# Shaping a minibinder against a DUF2829 protein

The target is a DUF2829 domain-containing protein from Bacillota.

Target sequence: MKFEEVLPLIKEGKKVCRKGWNGKGLYVQLEKAKDFKFSELLPFFVIKNTLNSFNTWVPSVSDILAEDWEVLE

Starting binder: SKLSISDILESELFKRLSPRTKRRVVRAVRRALRRFGVSEFDGLQIGRLSEGLVLFVLTIRPPAPNGGIIELRVHHFVDPETDDVFPNVTQ

Predicted starting complex, target first:
């Protein structure tokens, strides 16, 4: 799938990955914070790894132009 | 007005963490303050994310050598089920 095809699905809360990530368990998801204490946190993308971590994620140009996007179950 | 680690400690989301997770959050926040040469921070956002994660975001404005303005956000992603804390810095 193209990025413009998965972007609406990410906005719905679906998890997406690239086939080129070779099954490393990486996926992207939209995060929205709830129950704010001081000031509202705007939505952002995270990339998650099954081994250890959560990081903020910004798509590169190559990510935006990629056609190997997949929706995870 | 400046914020400090005390503002994190007083929050309800922090208070609900296990003692082990609390220590790891404090350690991670103190490490970020040392890394950027500050003792306080200029903003704090605390909330829940998907899948039971808790988030603490520090806004830090460290001294800039050239007098410019630098603003950093340090995201502390906290998984209360594994007691893991994942720091991530953005500008």
């Amino acid at each position: 799938m193209k990025f413009e095809e998965v972007l609406p699905l990410i906005k719905e809360g679906k998890k997406v990955c690239r086939k080129g990530w070779n099954g490393k368990g990486l996926y992207v998801q939209l995060e929205k914070a709830k129950d704010f204490k001081f000031s509202e946190l705007l939505p952002f993308f995270v990339i998650k790894n099954t081994l250890n971590s959560f990081n903020t994620w910004v798509p590169s140009v190559s990510d935006i132009l990629a056609e190997d996007w997949e929706v995870l179950e | 007005s400046k914020l400090s680690i005390s503002d994190i400690l007083e929050s309800e989301l922090f208070k609900r963490l296990s003692p082990r997770t609390k220590r790891r959050v404090v350690r991670a926040v103190r490490r970020a303050l040392r890394r950027f040469g500050v003792s306080e921070f200029d903003g704090l956002q605390i909330g829940r994310l998907s899948e039971g994660l808790v988030l603490f975001v520090l806004t830090i404005r460290p001294p800039a050598p050239n007098g410019g303005i630098i603003e950093l956000r340090v995201h502390h992603f906290v998984d209360p089920e594994t007691d893991d804390v994942f720091p991530n810095v953005t500008q």

Every structure and every effect on binding described here is a computational prediction, not a measurement.

## The binder's first strand and its neighbours

The first mutant is S50->T/F86->V. Binder S50 hydrogen-bonds to target E31 through both backbone and side chain, while F86, on strand 4, rests against target N52, S53 and F54. The takeaway is that predicted binding deteriorates. No reliable pose emerges to show which swap is responsible, and the starting design remains the template, meaning the best design so far.

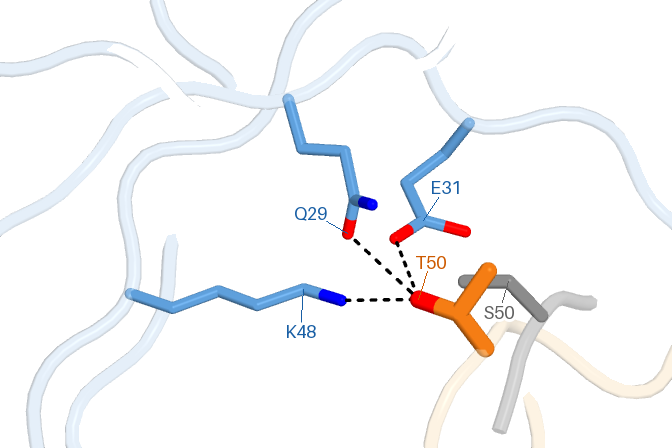
S50->T near target Q29, E31 and K48, with the old side chain gray, the new one orange and target residues blue. Throughout, dashed lines are the polar contacts of just the one model drawn; the text follows the consensus of the predictions, so the two can differ.

Q45->H/I46->V changes two neighbours on strand 1. Q45 hydrogen-bonds to target S39 and E40 and touches L41; I46 pairs backbones with target K37 and leans on F38. With these swaps included, the binder is expected to underperform the template. Its placement is uncertain, though the shorter valine may cover target F38 less well.

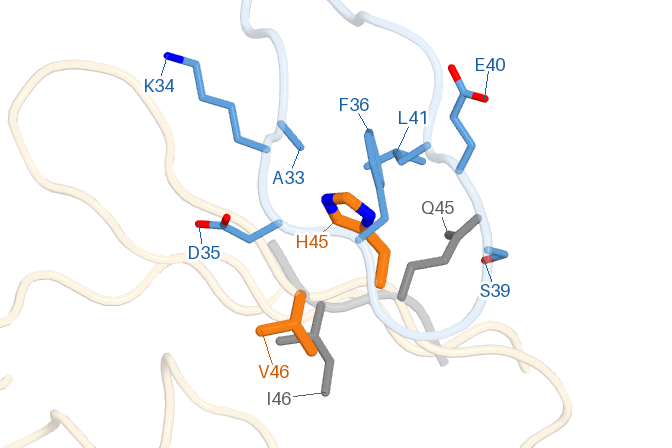
Q45->H/I46->V beside the target loop from A33 to L41.

## The face of the binder's sheet

In L53->R/H75->W, the original leucine touches target F54 and the histidine touches target T56. The computed verdict is an improved binder, and both swaps enter the template. R53 keeps the contact with target F54 and hydrogen-bonds to N52, despite the like charge of target K48 nearby. W75 reaches target L41 and F44 as well as T56. Its larger ring plausibly buries more hydrophobic surface, but either swap could supply the gain.

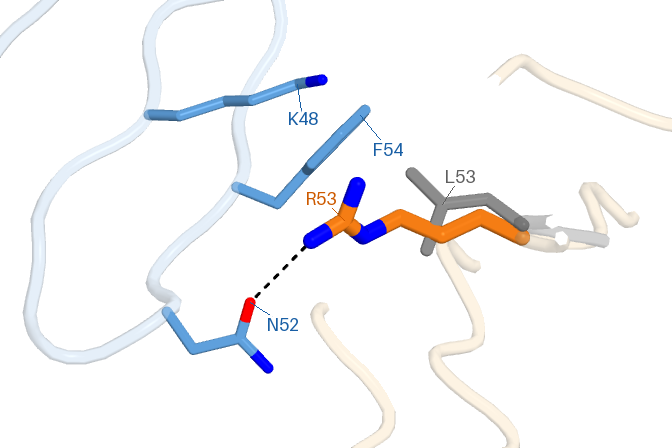
L53->R with target K48, N52 and F54.

D7->M/W75->I/P87->S replaces that tryptophan, a helix aspartate lying against target F38, and a proline that grazes target N55. Predicted affinity drops sharply. The binder has no dependable pose; losing the broad ring over target L41 and F44 is one possible cause among the three swaps.

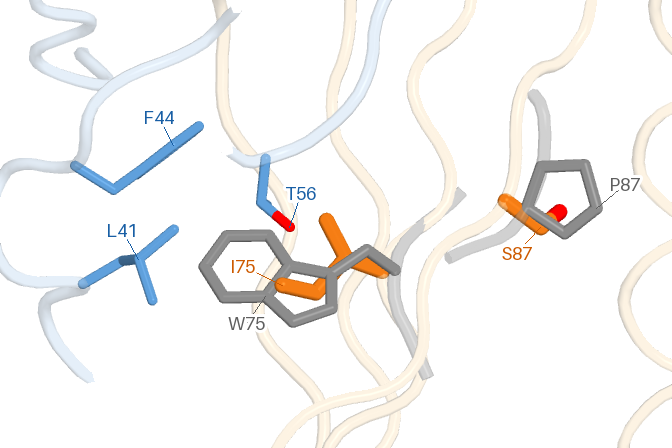
W75->I and P87->S with target L41, F44 and T56.

Next comes R48->E/F77->Y. R48 pairs backbones with target K34 and forms a salt bridge with D35, while F77 sits among target F44, V46, F54, N55 and T56. If these swaps are made, binding is predicted to be poorer. E48 keeps the backbone bond but loses the bridge. Y77 hydrogen-bonds to target E31 yet leaves F44, N55 and T56. Binder R53 also gains a bridge to target E31, but the new polar contacts apparently cannot repay the losses.

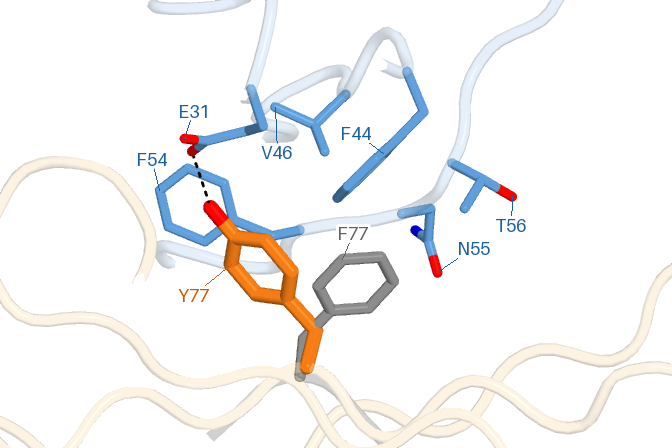
F77->Y among target E31, F44, V46, F54 and T56.

## Along strand 1 and the loop after it

S50->L/F86->I puts aliphatic side chains where serine bonds to target E31 and phenylalanine covers target N52 to F54. The upshot is weaker predicted binding, with no trustworthy pose. Leucine cannot make serine's side-chain hydrogen bond, which may matter, although its effect is entangled with that of I86.

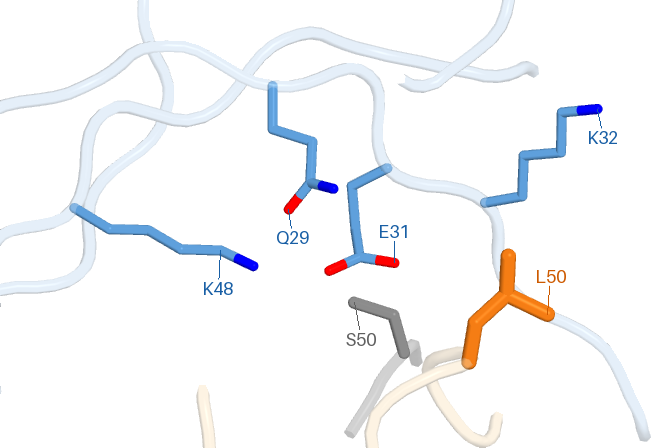
S50->L near target Q29, E31, K32 and K48.

In L13->N/E51->D, the helix residue L13 only brushes target D35, whereas E51 forms salt bridges with target K15 and K48. As long as it carries this pair, the binder is expected to fall far behind the template. Without a settled pose, the reasons are guesses: aspartate may be too short to reach the lysines, or asparagine may disturb the binder's own packing.

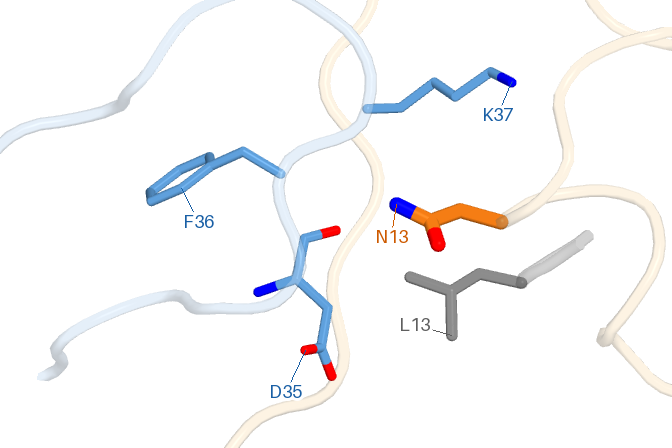
L13->N, overlaid on the template's pose, near target D35, F36 and K37.

L3->H/G43->K/G47->A alters a leucine touching target F38 and two strand 1 glycines. G43 has no steady partner, and G47 skims target K34 and D35. This mutant is judged a better binder in the prediction, and all three swaps carry forward. H3 still meets target F38, K43 touches target S39, and A47 touches target F36. Binder L44 gains a backbone hydrogen bond to target S39, while R53 loses its bond to target N52. Glycine is very flexible, so replacing it may steady the strand for pairing, though no swap is tested alone.

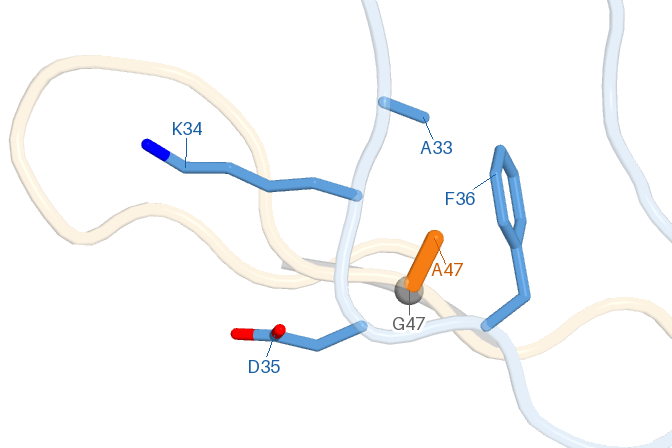
G47->A beside target A33, K34, D35 and F36.

## Around the target's phenylalanines

R53->V/F77->V shrinks two residues that touch target F54, with F77 also spanning target F44, V46, N55 and T56. Modelled affinity goes steeply down. V53 makes no lasting contact, and V77 retains only target F54. Binder L49 now touches that ring too, but the valines seem too small to fill this hydrophobic patch.

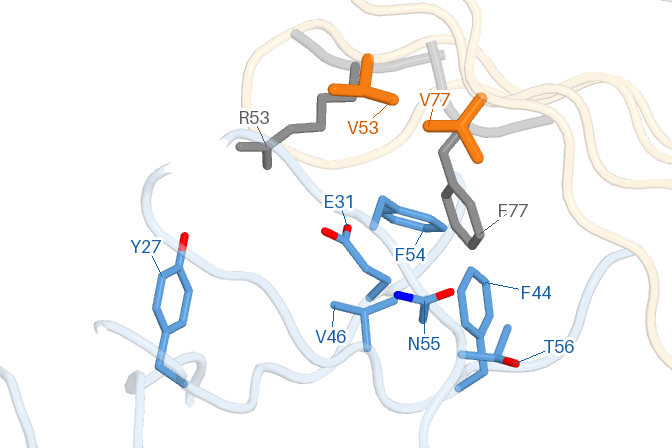
R53->V/F77->V with target residues including F44, V46, F54 and T56.

In L44->R/F86->V, the leucine lies against target F38 and pairs backbones with S39, while the phenylalanine covers target N52 to F54. Making both swaps is predicted to leave binding far poorer. The complex cannot be placed reliably. A charged side chain may suit target F38 badly, but V86 appeared in an earlier losing mutant and could share the blame.

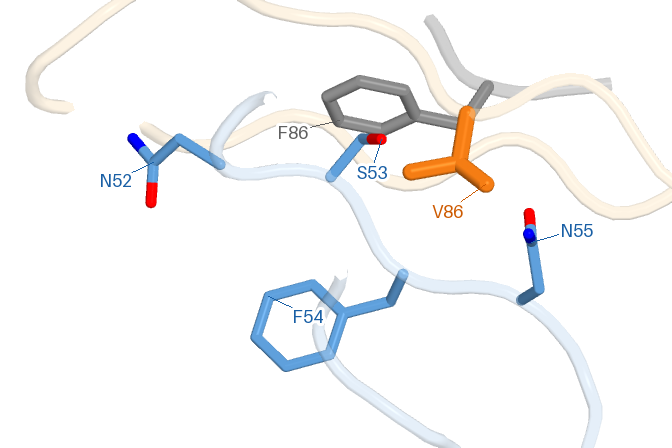
F86->V against target N52, S53, F54 and N55.

K43->M/A47->L/F86->L changes the residues touching target S39, F36 and the N52 to F54 stretch, respectively. The takeaway here is a large loss of predicted binding, again without a convincing pose. Leucine might crowd a site that accommodates A47, although the other swaps may contribute.

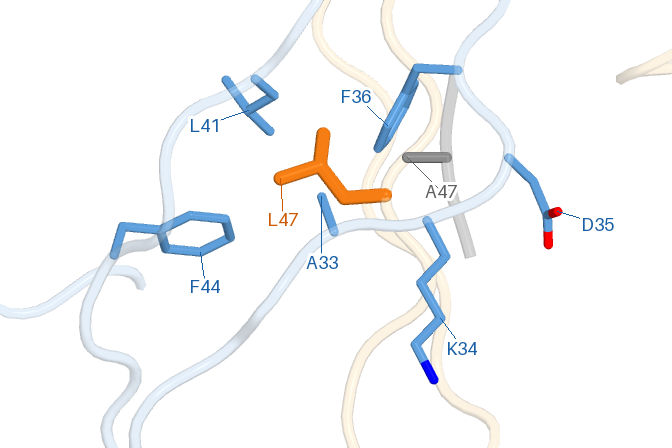
A47->L among target A33 to F36, L41 and F44.

D7->V/L44->V/L49->N alters two partners of target F38, along with L49, which nestles against target E31, A33 and F44. With this trio in place, the binder is expected to trail the template badly. No firm contacts can be read, but a polar asparagine and a shortened residue 44 could both erode hydrophobic packing.

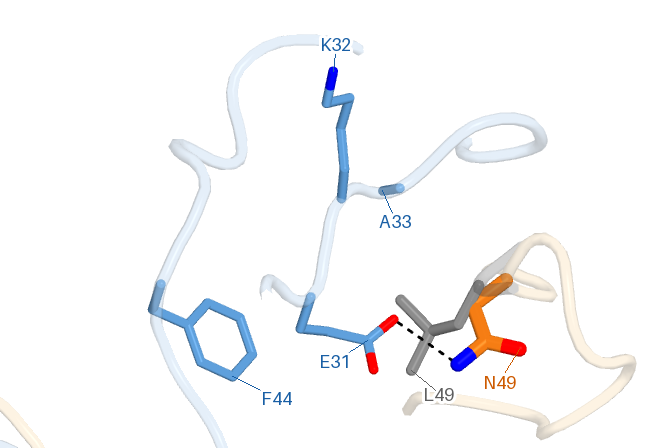
L49->N with target E31, K32, A33 and F44.

H3->F/L44->N replaces two residues that both touch target F38. The computed verdict is a severely impaired binder, whose position is unresolved. Each mutant that has removed L44 has fared far worse, which suggests that the leucine matters, although it never changes alone.

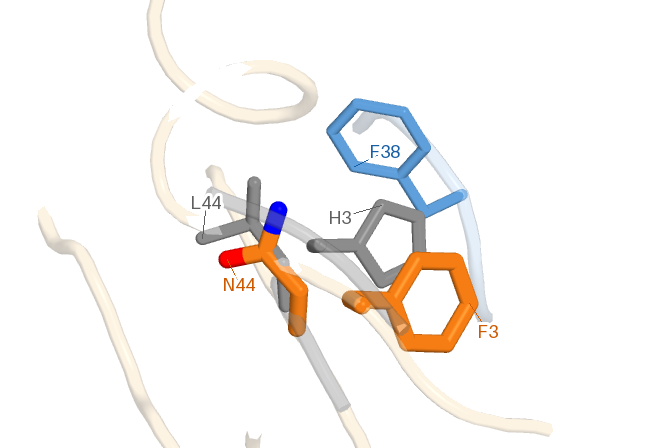
H3->F/L44->N around target F38.

## The edges of the binder's sheet

In Q45->Y/F86->S, the glutamine lies along target S39, E40 and L41 and hydrogen-bonds to the E40 backbone; the phenylalanine covers target N52 to F54. Predicted affinity goes up, and this mutant becomes the template. Y45 loses the hydrogen bond but lies along the same three residues. S86 touches target S53 and F54 and hydrogen-bonds to the F54 backbone. Binder R53 gains a salt bridge to target E31, while a few strand 1 contacts lapse, including L49 with target F44.

Serine's hydroxyl offers a bond that the valine, isoleucine and leucine side chains cannot, and tyrosine offers a broad packing surface. Either or both could explain the gain.

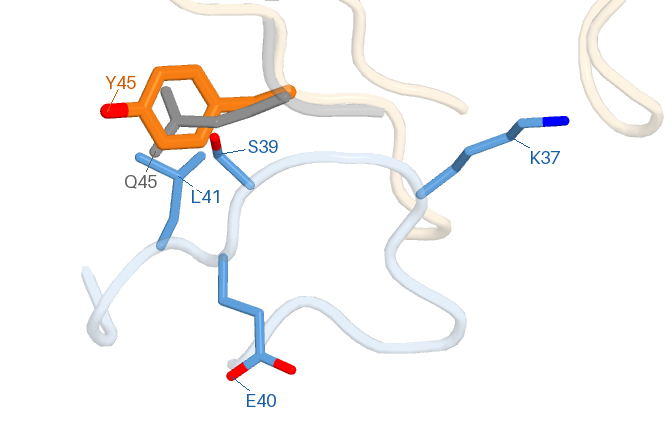
Q45->Y beside target K37, S39, E40 and L41.

R53->I/S86->W replaces the arginine bridging to target E31 and the serine bonded to the backbone of target F54. If both are swapped, weaker binding is expected. I53 still touches target F54 but cannot form the bridge. W86 covers target N52 to F54 and bonds to the N52 backbone instead. Binder L49 and E51 regain target F44 and K48, respectively, so the two lost polar interactions may be worth more than the added contacts.

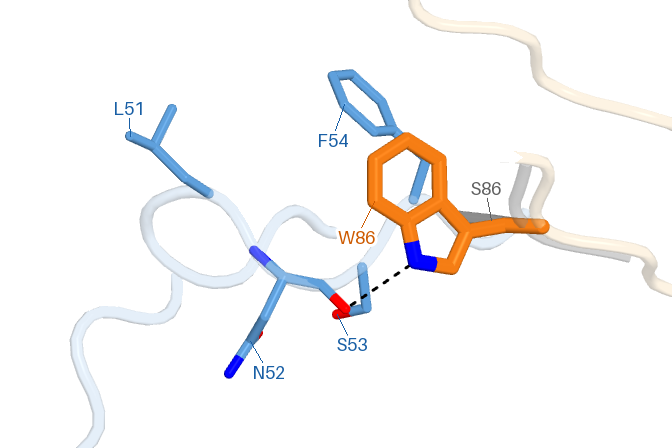
S86->W with target L51, N52, S53 and F54.

## At and around target F38

L44->A/L49->M changes the strand 1 leucine on target F38 and the one on target E31 and A33. The upshot is that predicted binding deteriorates greatly, and no secure pose remains. Alanine probably gives up much of the contact with target F38, and flexible methionine may fit less snugly than L49.

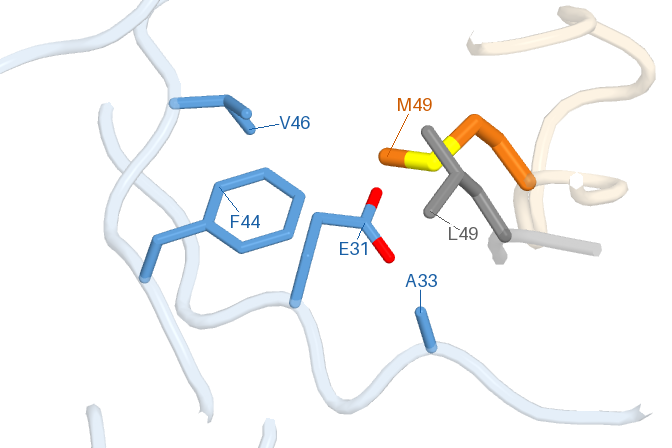
L49->M, overlaid on the template's pose, with target E31, A33, F44 and V46.

In H3->P/K15->Q, the histidine touches target F38, while binder K15, on helix 2, has no regular target contact. Carrying these swaps, the binder is predicted to underperform the template. Neither new residue holds a target contact, although binder I46 regains its packing against target K37. Losing some cover on target F38 is the simplest explanation, but an indirect effect of Q15 remains possible.

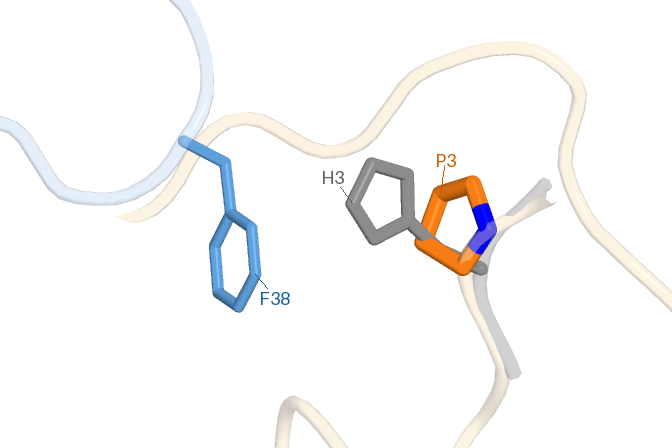
H3->P near target F38.

## The whole interface

The best design overall is the Q45->Y/F86->S mutant, which also inherits L53->R/H75->W and L3->H/G43->K/G47->A. It is predicted to bind far better than the start, with a confidently modelled interface.

Final binder: SKHSISDILESELFKRLSPRTKRRVVRAVRRALRRFGVSEFDKLYIARLSEGRVLFVLTIRPPAPNGGIIELRVWHFVDPETDDVSPNVTQ

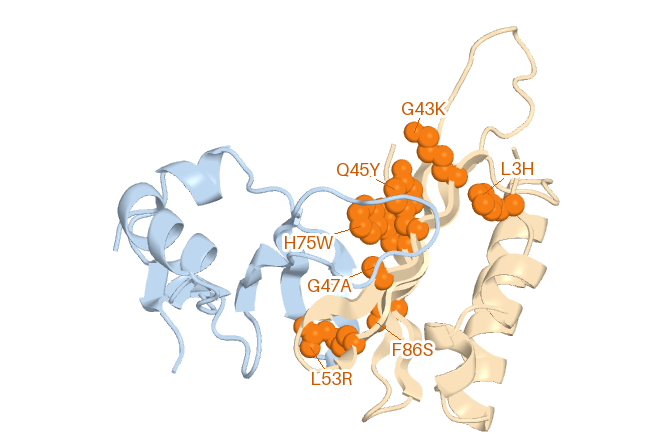
The final complex, with the target pale blue, the binder pale orange and side chains that differ from the start as orange spheres.

The predictions favor a binder whose first strand pairs its backbone with target K34, K37 and S39, through positions 48, 46 and 44. Along that strand they favor leucines at 44 and 49, tyrosine at 45 and a small alanine at 47, with binder H3, D7, L44 and I46 gathered around target F38. On the sheet's face, they favor large aromatics, W75 and F77, over target L41, F44, V46, F54 and T56.

Around this core, the preferred side chains are polar and matched to a partner: R48 to target D35, S50 and R53 to target E31, E51 to target K15, S86 to the target F54 backbone, and N88 to target T56.

Because the swaps always come in groups, the warnings are provisional. The predictions argue against replacing L44, shrinking 75 or 77, enlarging A47, reversing the charge at 48, and putting aliphatic side chains at 53 or 86.